User: Which surface of the target, an NYN domain-containing protein from Coluteocarpeae, does this nanobody cover?

Target: MATYIAYCNTSVFWDVNDFPVPEGRAIREIVESALEKQGYNWDASITVYGDKDPFSPEETAEAQLTFVERSAKFWRLEKMLVDIHLLAVDNPKPYDNPTAVMLVAKNSKESAEFFDYLERLGFSGFQVLLVVPDDLNAAEVPVPDVALAWRWTNLLENGDPIPTAEYEALVDQRPDCCVQLVSDDEDDDDCCEDDC

Starting nanobody: DVQLVESGGGVVQPGGSLRLSCVASGYTLSDANVGWYRQAPGKEREKVAHIKISGRTKYADSAKGRFTISRDESKNTVYLQMNSLRPEDTAAYYCRAEEPPPFIGYWGQGTLVTVSS

Model: It covers the target's N-terminal strand, the loop around Tyr95, a helix bearing Phe123 and an acidic patch of Asp145, Glu168 and Asp172. CDR3 runs along the strand, while CDR2 faces Phe123 and the acids. Numbering is sequential along each chain, not by an antibody scheme. All structures and effects here are computed, and none is confirmed by experiment.

User: Is the substitution G105L favourable for binding?

Model: Yes, it is predicted to be favourable. In CDR3, Gly105 makes a backbone hydrogen bond with target Thr3. Leucine instead rests against target Pro98, plausibly burying nonpolar surface that glycine cannot cover. Binder Trp107 also gains a hydrogen bond to target Asp96, although Phe103 loses target Ile5. This candidate becomes the current lead.

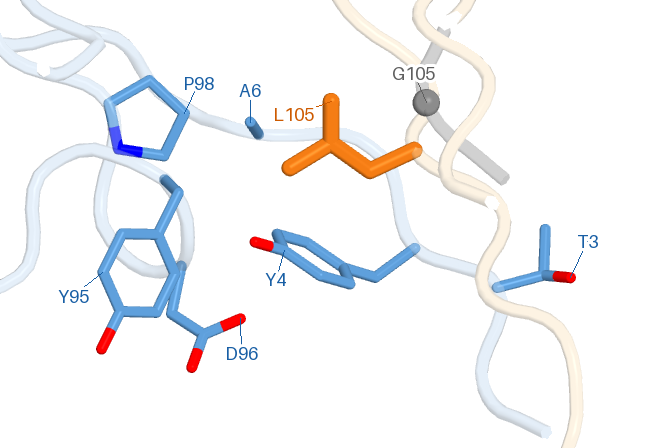
G105L near target Thr3, Tyr95 and Pro98, with the old side chain gray, the new one orange and target residues blue. Each close-up shows one of several predicted models, with close polar atoms joined by dashes; the discussion ignores those that don't recur across predictions.

User: Which way does affinity move with L105S?

Model: Downward, in the prediction. Serine hydrogen-bonds to the backbone of target Thr3, but the Pro98 packing and binder Trp107's bond to Asp96 disappear. Nonpolar contact seems worth more here, so leucine stays.

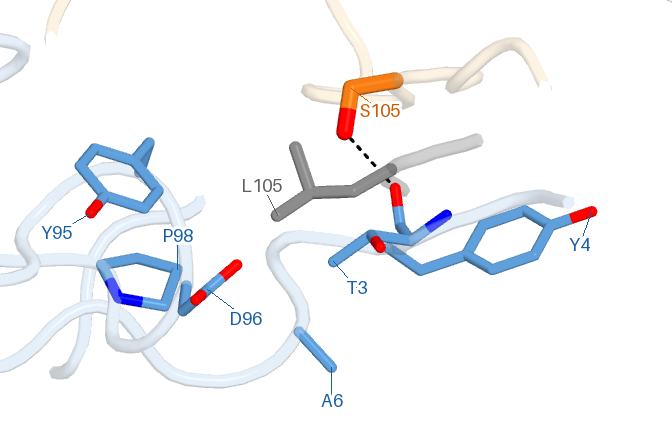
L105S near target Thr3, Asp96 and Pro98.

User: Suppose R56L + P101I + F103I are introduced. What happens?

Model: Binding is expected to weaken against the current lead. Uncharged leucine cannot keep CDR2 Arg56's salt bridges to target Glu168 and Asp172. In CDR3, position 101 moves from target Gly39 and Tyr40 to Gln38, while position 103 loses Cys8 and Tyr40, keeping only Gln127. Any of these could contribute.

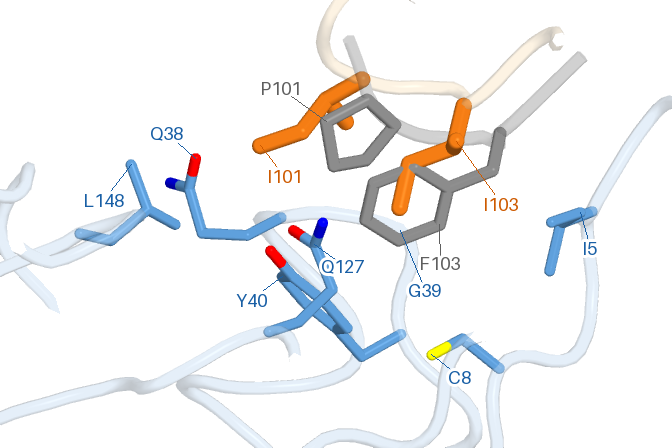
F103I and P101I near target Cys8, Gln38, Tyr40 and Gln127.

User: Is I53T + L105A a favourable change?

Model: No, the prediction is unfavourable. Neither residue at CDR2 position 53 has a lasting target contact. Ala105, like serine, recovers the backbone bond to target Thr3 but loses Pro98. That suggests a small side chain is insufficient, though I53T may also matter.

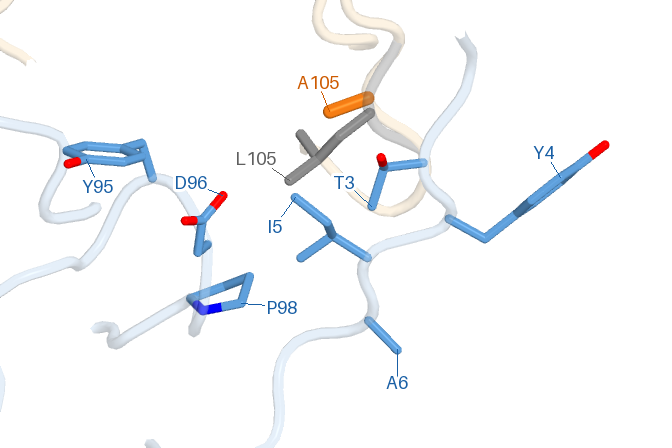
L105A near target Thr3, Tyr95 and Pro98.

User: Where does S54T + F103L take the affinity?

Model: Upward, as modelled. In CDR2, Thr54 keeps serine's hydrogen bond to target Glu168 and, a methyl group larger, adds packing against Thr164 and Glu168. Leu103 gives up phenylalanine's contacts with target Cys8 and Tyr40, keeps Gln127, reaches Pro98 and pairs its backbone with Ala6. Binder Lys52 also gains a salt bridge to Glu168. The credit cannot be divided, and both substitutions enter the current lead.

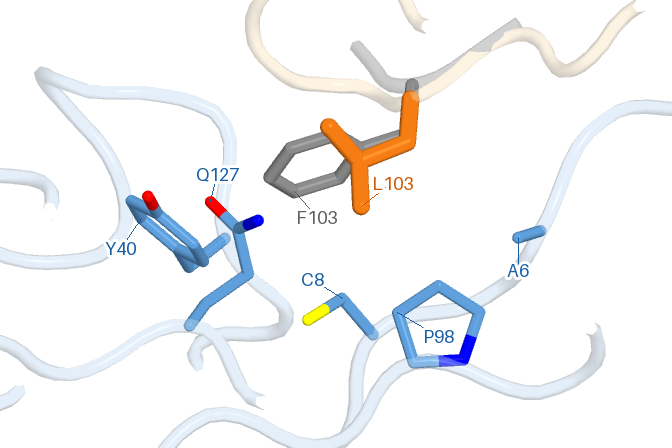
F103L near target Ala6, Pro98 and Gln127.

User: What would T54S + K58R + L103V do?

Model: They would probably weaken binding, by the prediction. Ser54 loses threonine's packing, and CDR2 Arg58 largely repeats lysine's contacts with target Glu119 and Phe123. Val103 holds target Ala6 but loses Pro98 and Gln127, perhaps because it is shorter than leucine.

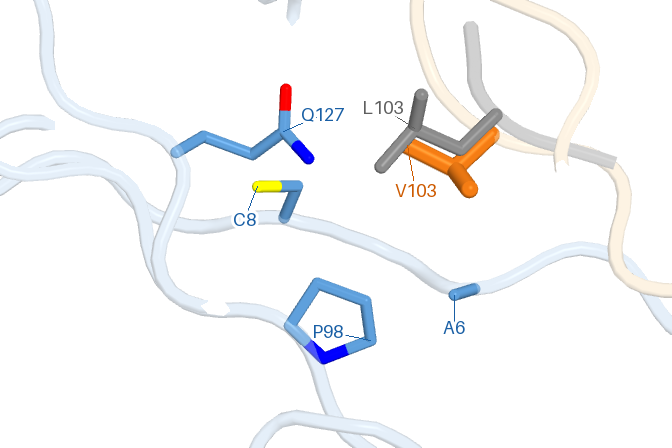
L103V near target Ala6, Pro98 and Gln127.

User: Is K52Y + L105F favourable?

Model: No, it is predicted to be strongly unfavourable. In the current lead, Lys52 bridges target Asp145 and Glu168, while Leu105 now pairs its backbone with target Tyr4 and nestles against Tyr4, Ala6 and Pro98. The candidate has no reliable bound pose, so lost charge and crowding by phenylalanine are only possible explanations.

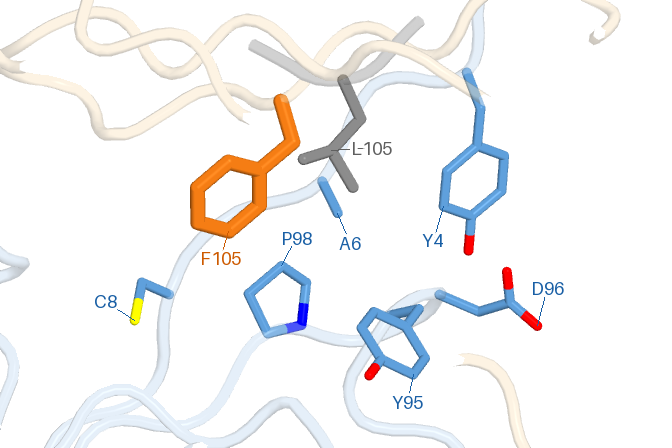
L105F near target Tyr4, Ala6 and Pro98.

User: In which direction does R56L + L103G shift affinity?

Model: Computed affinity goes down. Leu56 still lies against target Glu168 but forfeits arginine's salt bridges, here to Asp145 and Asp172. Gly103 only grazes the target strand, without leucine's backbone bond to Ala6 or its packing on Pro98 and Gln127. Both losses could matter.

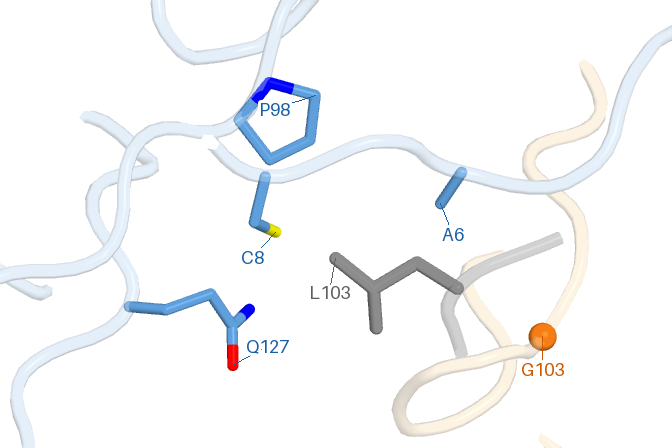
L103G near target Ala6, Pro98 and Gln127.

User: Suppose the binder carries E98H. What then?

Model: Predicted binding weakens. Glu98 in CDR3 hydrogen-bonds to target Gln127, which histidine hardly reaches. This substitution comes alone, so the cost is its own, probably through that lost bond.

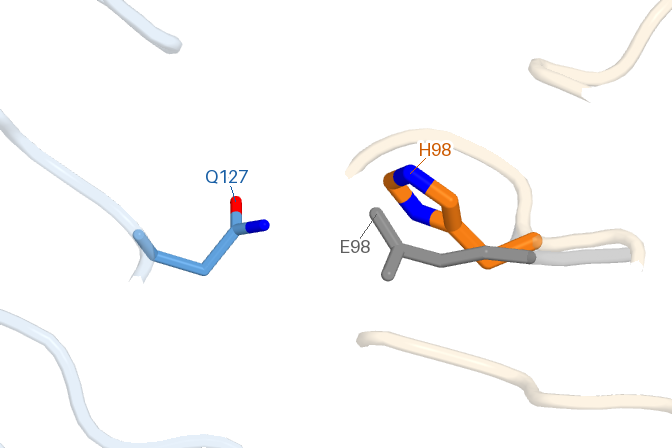
E98H beside target Gln127.

User: Does L103R + Y106G favour binding?

Model: No, the modelled effect is unfavourable. Arg103 lies against target Thr3 and Ile5, abandoning leucine's site at Ala6, Pro98 and Gln127. Gly106 loses tyrosine's packing on Thr3, and binder Leu105 loses its backbone pairing with Tyr4. CDR3 appears to slip along the target strand.

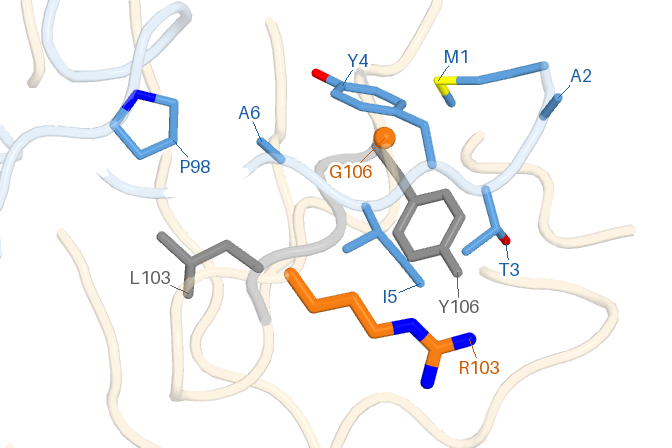
L103R and Y106G near target Thr3, Ile5 and Ala6.

User: Which way does affinity go with R96W + I104Q?

Model: It is expected to fall. Arg96 in CDR3 lies against target Tyr95 and hydrogen-bonds to its backbone, whereas tryptophan finds no stable contact. Position 104 only brushes the target strand with either residue. The lost Tyr95 contact is the more visible explanation, though it is not isolated.

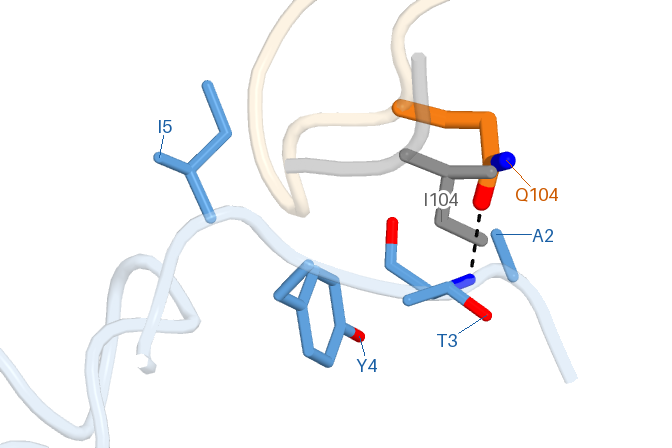
I104Q near target Thr3, Tyr4 and Ile5.

User: What if P102G + L105S are introduced?

Model: Binding is predicted to weaken greatly. CDR3 position 102 makes little contact as proline or glycine. Ser105, however, keeps none of leucine's hold on target Tyr4, Ala6 and Pro98, and binder Glu98 loses its bond to Gln127.

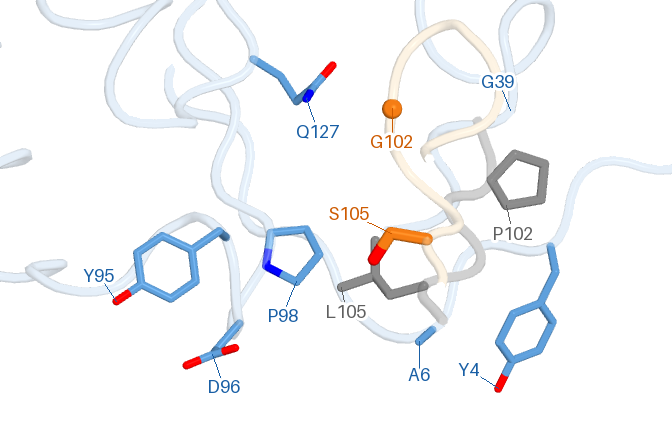
L105S and P102G near target Tyr4, Gly39 and Pro98.

User: Is P102G alone favourable?

Model: No, it is computed to be unfavourable, though less so than with L105S. Pro102 merely skims target Gly39, and glycine has no lasting contact, so direct contacts explain little. Proline may stiffen the loop, since without it binder Pro101 loses Gly39 and Trp107 loses its backbone bond to target Ala2.

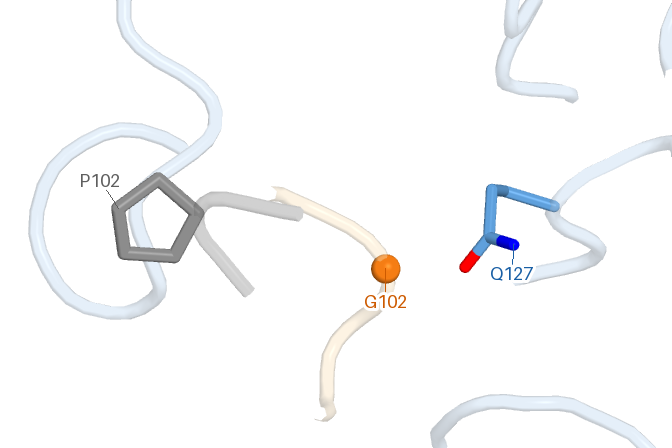
P102G near target Gln127, with the old binder laid onto the new pose.

User: How does affinity move with Y59V + R96K + Y106H?

Model: Upward, according to the prediction. His106 keeps tyrosine's packing on target Thr3 and adds a hydrogen bond to it. Lys96 preserves arginine's bond to the Tyr95 backbone without the packing, and CDR2 position 59 scarcely meets target Phe123 either way. Binder Trp107 gains packing and a hydrogen bond with Tyr4, while Leu105 loses Pro98. A closer fit to the strand may explain the gain, but no substitution is isolated. All three join the current lead.

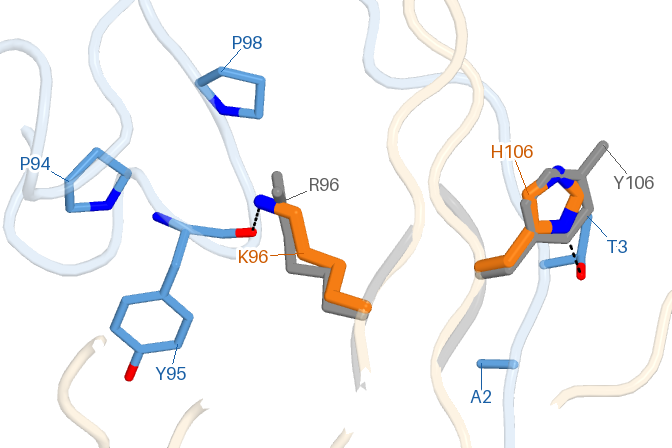
Y106H and R96K near target Thr3 and Tyr95.

User: Suppose R56A + K58R + L103Q are made. What happens to binding?

Model: It is expected to become much weaker. Ala56 loses the salt bridges to target Asp145 and Asp172, although Arg58 picks up Asp145. Gln103 keeps the backbone bond to Ala6 but sheds leucine's packing on Cys8, Pro98 and Gln127, suggesting that a polar side chain suits this site poorly.

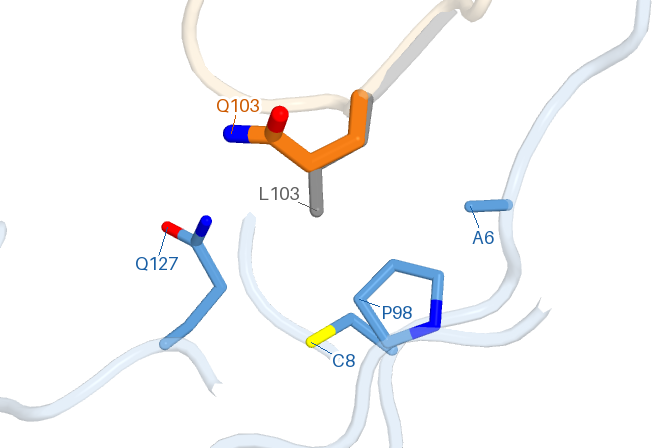
L103Q near target Ala6, Cys8, Pro98 and Gln127.

User: Is R56Q + E98D + L105M favourable?

Model: No, the prediction is strongly unfavourable. Glutamine removes the charge facing target Asp145 and Asp172, aspartate shortens the reach toward Gln127, and methionine replaces the branched leucine beside Tyr4 and Ala6. No trustworthy pose emerges, so the cause remains uncertain.

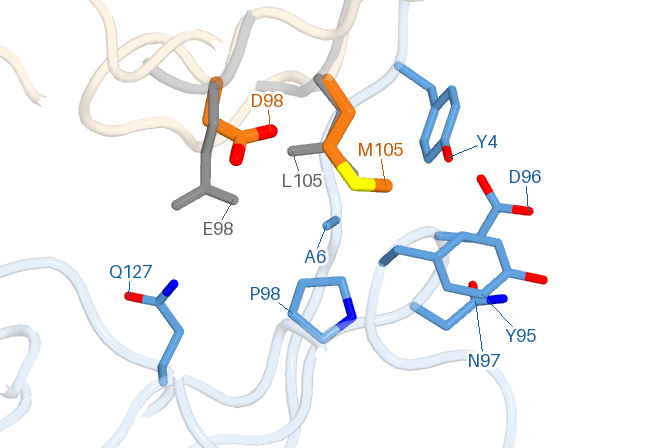
L105M and E98D near target Tyr4, Ala6 and Gln127, with the variant laid onto the earlier design's pose.

User: Which design is best overall?

Model: The one carrying S54T + Y59V + R96K + F103L + G105L + Y106H. It is predicted to bind far better than the start, with a confidently modelled interface.

Final nanobody: DVQLVESGGGVVQPGGSLRLSCVASGYTLSDANVGWYRQAPGKEREKVAHIKITGRTKVADSAKGRFTISRDESKNTVYLQMNSLRPEDTAAYYCKAEEPPPLILHWGQGTLVTVSS

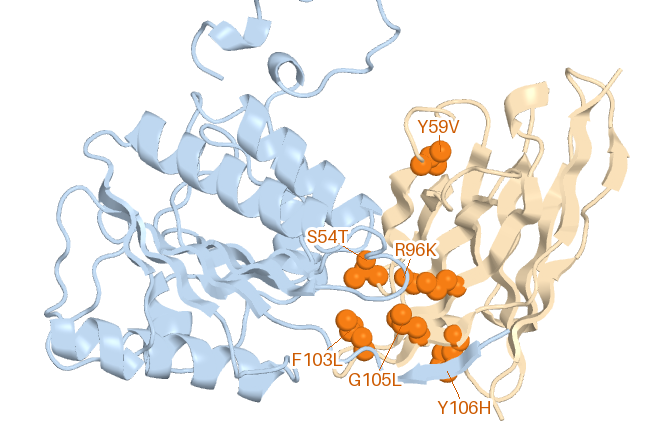
The final complex, with the target pale blue, the binder pale orange and side chains that differ from the start as orange spheres.

User: What does this target want from a binder?

Model: The predictions favour a CDR3 that pairs its backbone with the target's N-terminal strand, through Leu103 to Ala6 and Leu105 to Tyr4, continued by framework Trp107 to Ala2. Medium-sized nonpolar leucine suits both 103 and 105. Around them, the favoured design has His106 bonding to target Thr3, Glu98 reaching Gln127, Lys96 bonding to the Tyr95 backbone and Pro102 probably bracing the loop.

In CDR2, they favour positive charge, with Lys52 and Arg56 facing the acidic patch and Lys58 facing target Glu119, plus Thr54's hydroxyl at Glu168. Binder Lys47, His50 and Ala60 help cover target Phe123, though they are never varied.

They argue against small side chains at 105, glycine at 102 and histidine at 98. Candidates that neutralise 52 or 56, put a smaller or polar residue at 103, or place an aromatic ring at 96 or 105 also fare worse, but those substitutions always come with others, so the warnings are less certain.